Researcher: The target is KaiB, a bacterial circadian clock protein, possibly just one domain of it. The site is mostly loops, with a short helical stretch and a little strand, and the binder is an 87-residue minibinder.

Target sequence: MRLFVAGTAPRSLRVVESLRRICESHIAGRYELEIVDIYQQPDLADRDGILAAPTLLKVFPYPERRISGDLLDEGLILRGLQIDPTAEAR

Starting binder: SEEREELEAIYRALVRYARKHLDEETAKKVEELAEKLKNGEISADGFIEEAKGLKNSKLILRFFVNVYADLRGLDPHELAEKVFSNQ

How do they meet?

Modeller: All structures and outcomes here are computed predictions, with no binding measured. Binder helices 1, 4 and 5 face the target's I38 and Y39, its helical P42 to D46, and its loop around L51. Each step is compared with the baseline, the best design so far.

Researcher: What does Y17R+R62Q+N66Q do?

Modeller: Binder Y17 lies against target Y39 and hydrogen-bonds to its backbone. Binder R62 touches target I38, A45 and L51, bonds to the P42 backbone and salt-bridges D46. Binder N66 touches target I38 and Y39 and bonds to the L51 and A53 backbones. The combination is predicted to be harmful. No reliable pose emerges, and the blame cannot be divided.

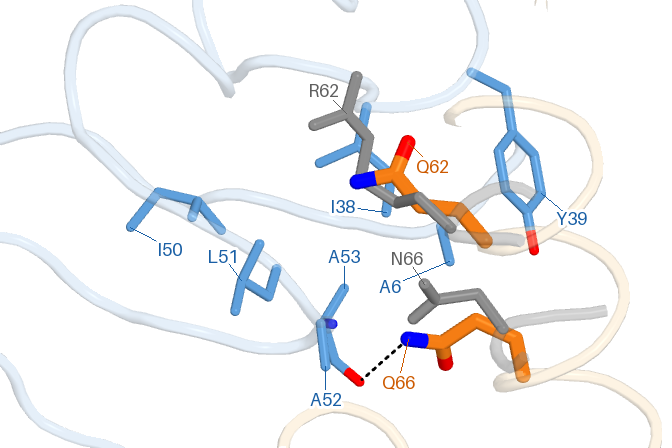
Binder N66Q and R62Q near target I38, Y39 and L51, with old side chains gray, new ones orange and target residues blue. Here and below, any dashes link polar atoms that lie close in one sampled model; the text counts only contacts that most of the models share.

Researcher: And N66D alone?

Modeller: This alters the asparagine bonded to the target's L51 and A53 backbones. It is a far poorer predicted binder, with no dependable placement. Aspartate has a similar shape, but it is charged and cannot donate hydrogen bonds, which probably matters against this loop.

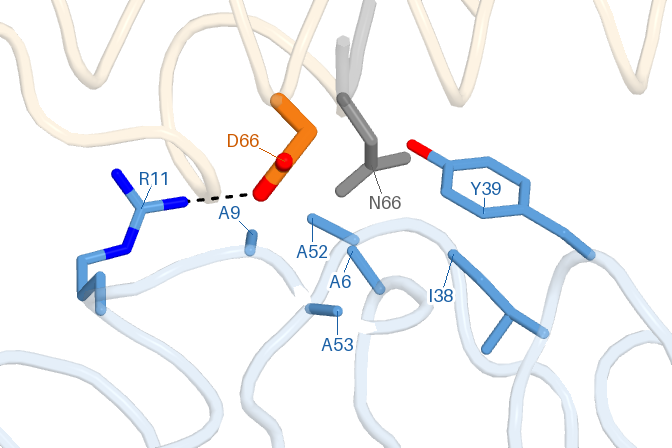
Binder N66D near target I38, Y39, A52 and A53.

Researcher: How about V67N?

Modeller: Binder V67 makes a backbone hydrogen bond with target Y39. The replacement is predicted to be harmless, though no gain, and is not kept. The bond persists, presumably because it needs no particular side chain, and binder K58 now touches target L51.

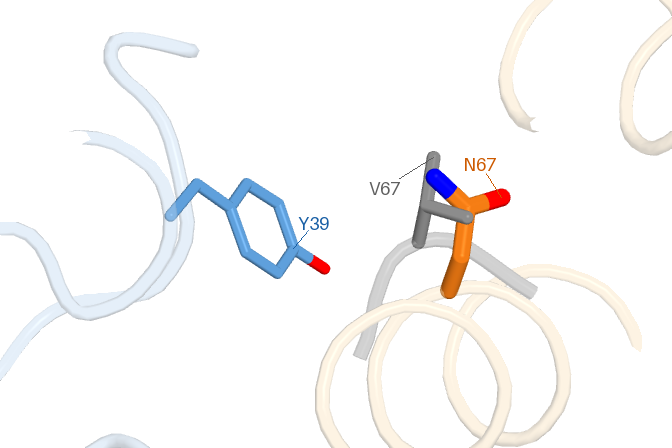
Binder V67N beside target Y39.

Researcher: What happens with E3Y?

Modeller: Binder E3, in helix 1, has no lasting contact with the target. The variant is a better predicted binder and becomes the baseline. The tyrosine makes no steady contact either, so the interface does not explain the gain.

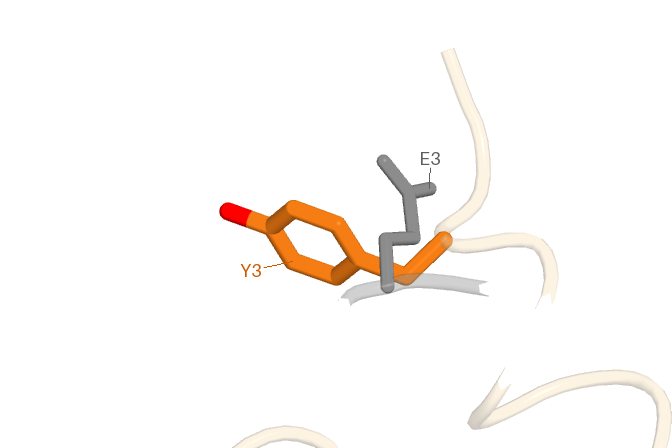
Binder E3Y, with no target residue close enough to draw.

Researcher: And K58L?

Modeller: Binder K58, in helix 4, salt-bridges target D46. Predicted binding is essentially unchanged, and lysine stays. Leucine only grazes target D46 and L51, while binder K20 gains a hydrogen bond to target Q40. That salt bridge seems dispensable.

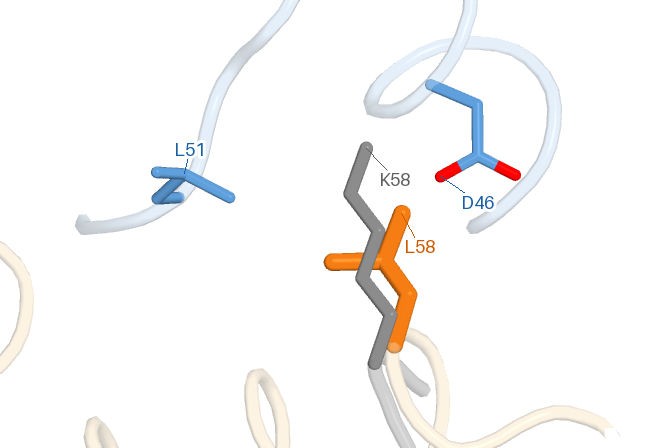
Binder K58L near target D46 and L51.

Researcher: What about its neighbour, with L59K?

Modeller: Binder L59 rests against target P42. This replacement is predicted to be harmful. Lysine salt-bridges target D43, and binder N66 adds contacts with target Y39 and A52. However, binder Y17 loses hold of Y39, and binder K58 loses its bridge to target D46. The losses apparently outweigh the new charge pair.

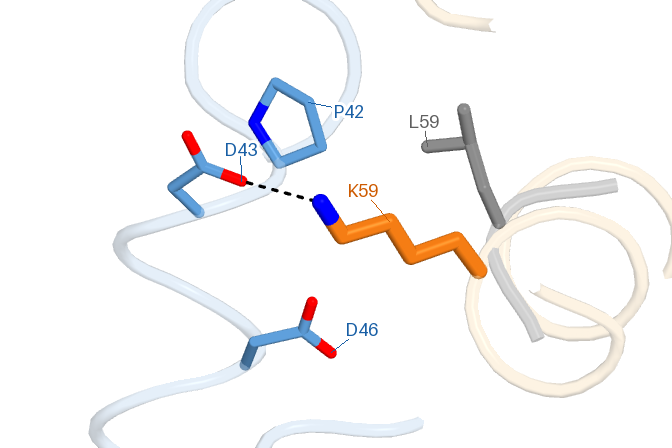
Binder L59K near target P42, D43 and D46.

Researcher: How does K20R+V67K fare?

Modeller: Binder K20 has no steady target contact in the baseline, while binder V67 touches target Y39 and makes the backbone bond. The pair is predicted to be helpful, and both replacements enter the baseline. R20 makes no lasting contact and K67 retains just the backbone bond, so the contacts offer no explanation, and neither can be credited alone.

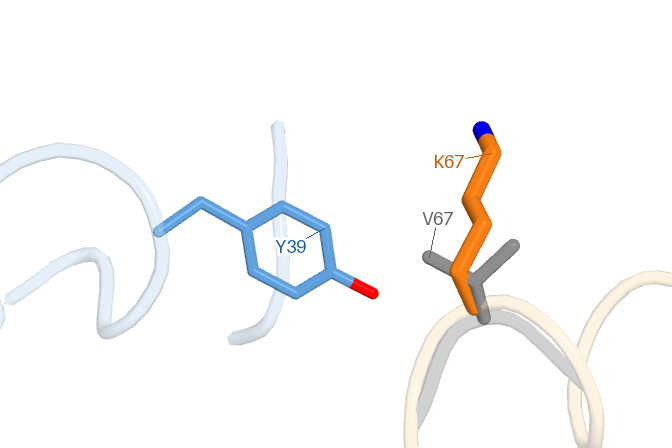
Binder V67K beside target Y39.

Researcher: What does Y17F do?

Modeller: It removes the hydroxyl from the binder tyrosine that lies against target Y39 and bonds to its backbone. The result is a much poorer predicted binder. Phenylalanine keeps no steady target contact, suggesting that the hydroxyl helps seat the ring in this design.

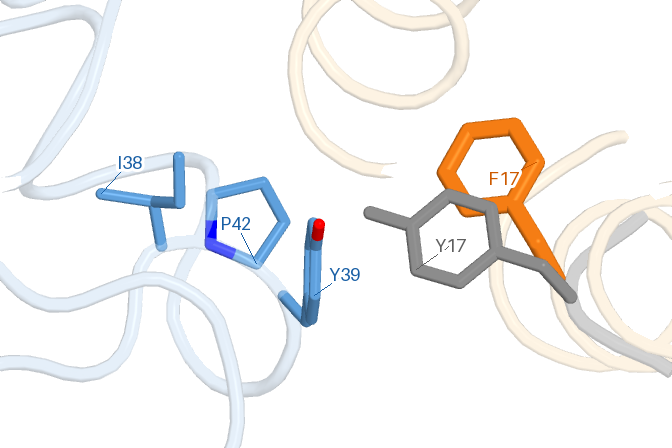
Binder Y17F near target I38, Y39 and P42.

Researcher: And P76L?

Modeller: Binder P76, in helix 5, only brushes target A52 and A53. Replacing it is predicted to be very harmful. The complex has no trustworthy arrangement. Leucine may crowd the target loop, or proline's rigid backbone may be needed to shape the helix.

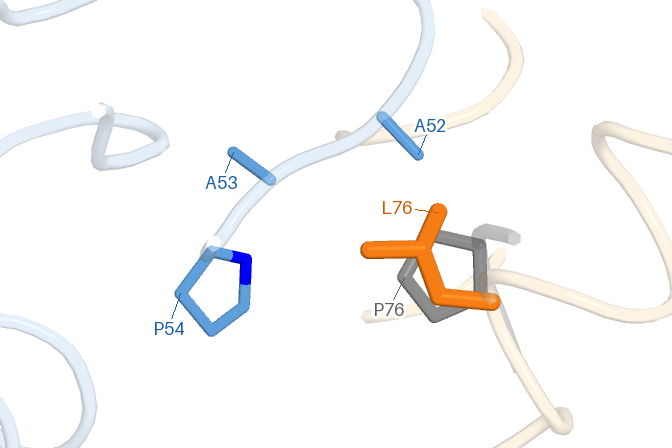
Binder P76L near target A52, A53 and P54.

Researcher: What about I48V+L59K?

Modeller: Binder I48, in helix 3, has no steady target contact, and binder L59 sits against target P42. This is a poorer predicted binder. V48 stays out of the interface, while K59 bridges target D43 and touches D46. Binder H21 gains a bond to the target's Y39 backbone and binder K67 touches Y39, but binder Y17 again lets go of it, a plausible cost.

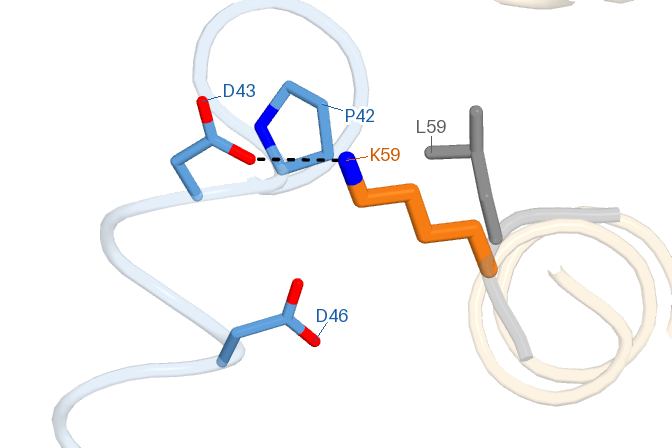
Binder L59K near target P42, D43 and D46.

Researcher: How does K67L+A80G+F84Y turn out?

Modeller: Binder K67 makes the backbone bond with target Y39, and binder A80 and F84 lie against target L51. Together the replacements are predicted to be strongly harmful, and no convincing pose remains. Removing a methyl and adding a hydroxyl could spoil the hydrophobic cover over L51, though no replacement is isolated.

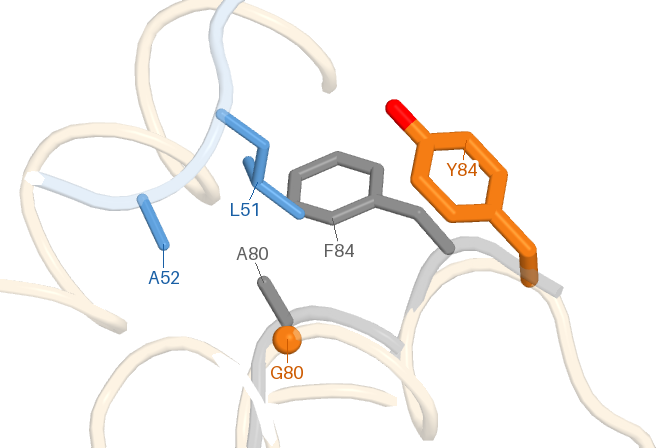
Binder A80G and F84Y near target L51 and A52.

Researcher: And R16A+L59K?

Modeller: Binder R16 has no lasting target contact, and binder L59 touches target P42. The pair is predicted to be harmless but no improvement, so the baseline stands. A16 makes no steady contact. K59 lies against P42 and bridges both target D43 and D46. Binder Y17 trades target Y39 for P42, and binder H77 leaves target S68. Gains and losses may roughly cancel.

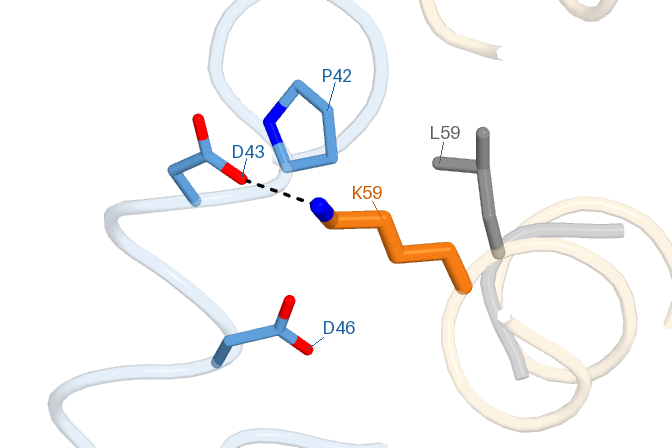
Binder L59K near target P42, D43 and D46.

Researcher: What does F63L+N66L+K67S do?

Modeller: All three binder residues meet target Y39, and N66 also touches target A6 and I38 and bonds to the L51 and A53 backbones. The variant is a far poorer predicted binder. Its placement is uncertain. Leucine cannot supply asparagine's side-chain bonds, a possible cause, but the other replacements may contribute.

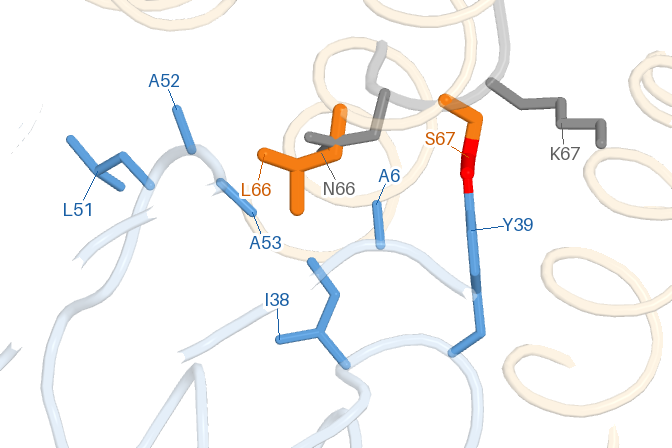
Binder N66L and K67S near target I38, Y39, L51 and A53.

Researcher: How about Y17R+P76F?

Modeller: Binder Y17 holds target Y39, and binder P76 lightly touches target A52 and A53. The prediction is that this is very harmful, with no reliable complex. Other replacements at each position were costly alone, so either could be responsible.

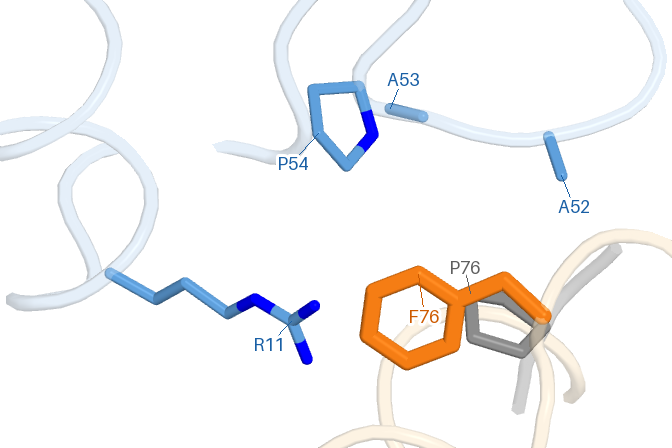
Binder P76F near target A52, A53 and P54.

Researcher: And A13G+L22F+L59K?

Modeller: Binder A13, in helix 1, and L22, in a loop, have no steady target contacts, while binder L59 rests on target P42. This is a better predicted binder, and all three join the baseline. G13 and F22 remain outside the interface. K59 touches P42 and bridges target D43 and D46. Binder Y17 loses its hydrogen bond but stays against target Y39 and adds P42, while binder H21 bonds to the Y39 backbone. Only in this L59K variant does Y17 remain on Y39, so the partner replacements may help helix 1 accommodate the lysine.

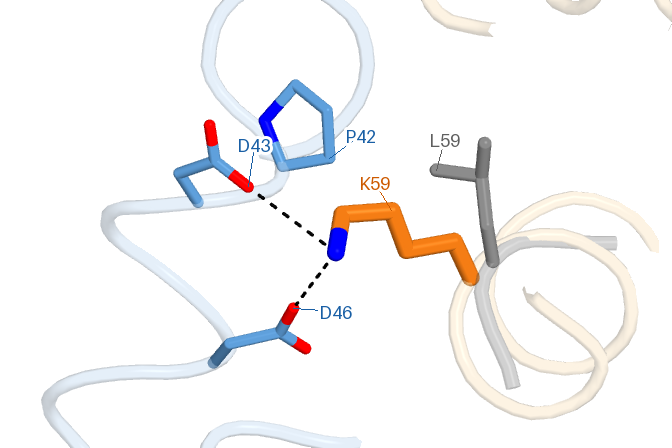
Binder L59K near target P42, D43 and D46.

Researcher: What happens with H21R+P76Y?

Modeller: Binder H21 now bonds to the target's Y39 backbone and touches Q40 and P42, while binder P76 skims target A52 and A53. The pair is predicted to be severely harmful. No credible pose is found. Losing proline could suffice, as with P76L, so histidine's own importance stays unresolved.

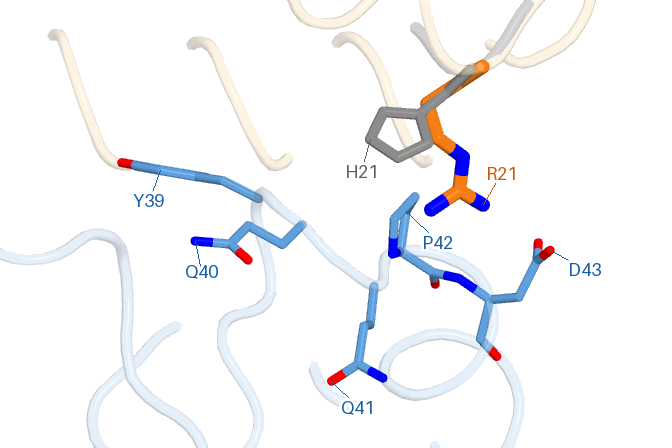
Binder H21R near target Y39, Q40 and P42, with the variant laid onto the earlier design's pose.

Researcher: And R62E+N66K?

Modeller: Binder R62 salt-bridges target D46 and bonds to the P42 and I50 backbones, and binder N66 bonds to the target's L51 and A53 backbones. This makes a much poorer predicted binder, without a dependable pose. Glutamate would put negative charge near D46, and lysine may be too long for asparagine's place, but their effects cannot be separated.

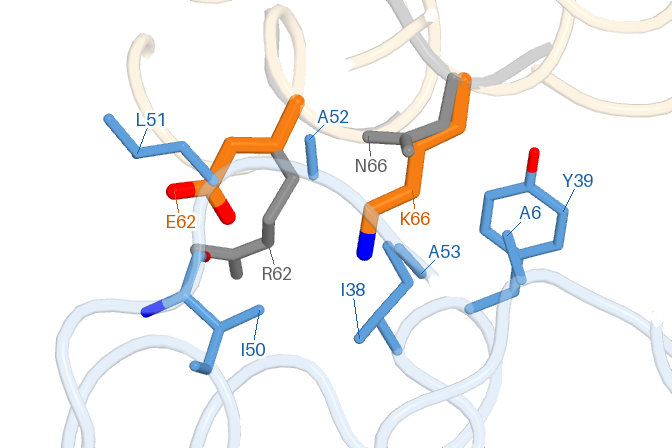
Binder N66K and R62E near target I38, Y39 and L51, with the variant laid onto the earlier design's pose.

Researcher: What about Y17R alone?

Modeller: Binder Y17 currently lies against target Y39 and P42. Arginine there is predicted to be very harmful. It bonds to the Y39 backbone but loses the ring's contacts. Binder H21 loses its bond to that backbone and binder A80 leaves target L51, although binder N66 gains target A52. Taken with Y17F, this suggests that neither a ring nor a hydrogen-bond donor alone substitutes for tyrosine.

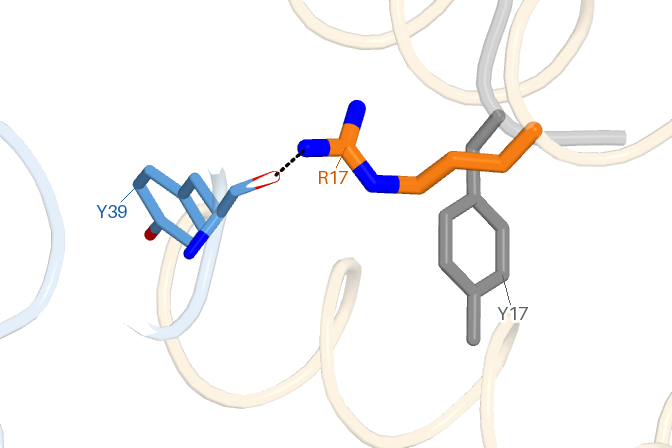
Binder Y17R beside target Y39, with the old binder laid onto the new pose.

Researcher: And N66D+H77S?

Modeller: Binder N66 bonds to the target's L51 and A53 backbones, and binder H77 touches target A52 and bonds to the P54 backbone. The outcome is a far poorer predicted binder, with no well-defined placement. N66D was already very costly alone, so this says little about H77S.

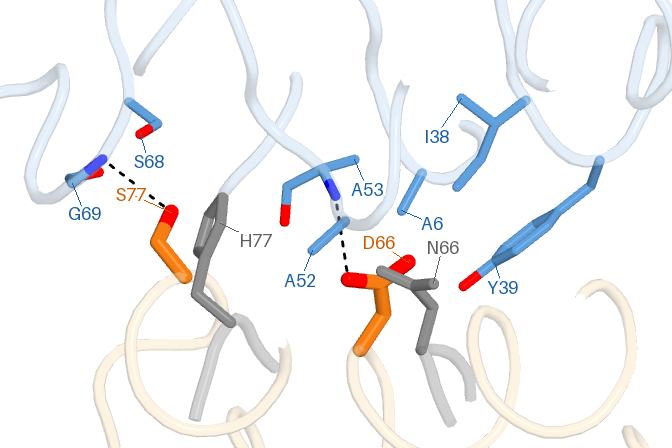
Binder N66D and H77S near target Y39, A52, A53 and S68.

Researcher: Which design comes out best?

Modeller: The one carrying E3Y+A13G+K20R+L22F+L59K+V67K. It is a far better predicted binder than the start, with a confidently modelled interface.

Final binder: SEYREELEAIYRGLVRYARRHFDEETAKKVEELAEKLKNGEISADGFIEEAKGLKNSKKILRFFVNKYADLRGLDPHELAEKVFSNQ

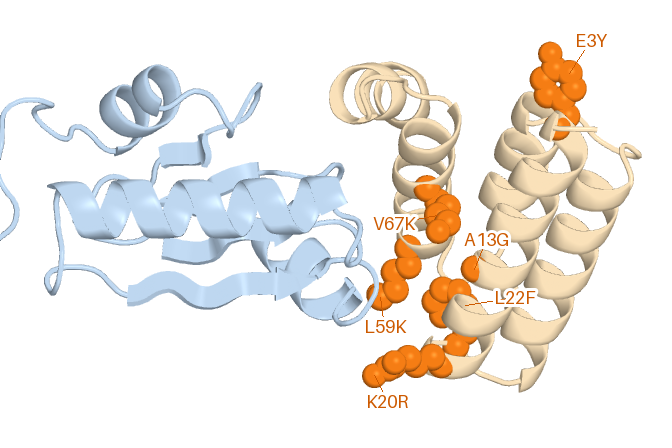
The whole final complex, target pale blue and binder pale orange, with side chains that differ from the start as orange spheres.

Researcher: So what does this target want from a binder?

Modeller: The predictions favor enclosing target Y39 with aromatic side chains and offering hydrogen bonds to the exposed backbone nearby. On the binder, that means tyrosine at 17 and a neutral asparagine at 66, which links the Y39 region to the L51 loop. Proline at 76 is also favored despite its light contact. These positions have the clearest evidence, from single replacements.

Binder R62 supplies positive charge for target D46, A80 and F84 give hydrophobic cover to target L51, F63 meets target Y39, and H21 and H77 bond to target backbone. Keeping them looks prudent, though they were only replaced in combinations. Lysine at binder 59 complements target D43 and D46, but is favored only alongside A13G+L22F, where Y17 stays on Y39. Binder positions 58 and 67 appear more tolerant.

The predictions argue against negative charge at binder 66, bulky replacements for P76, and gaining a salt bridge at the expense of the hold on target Y39.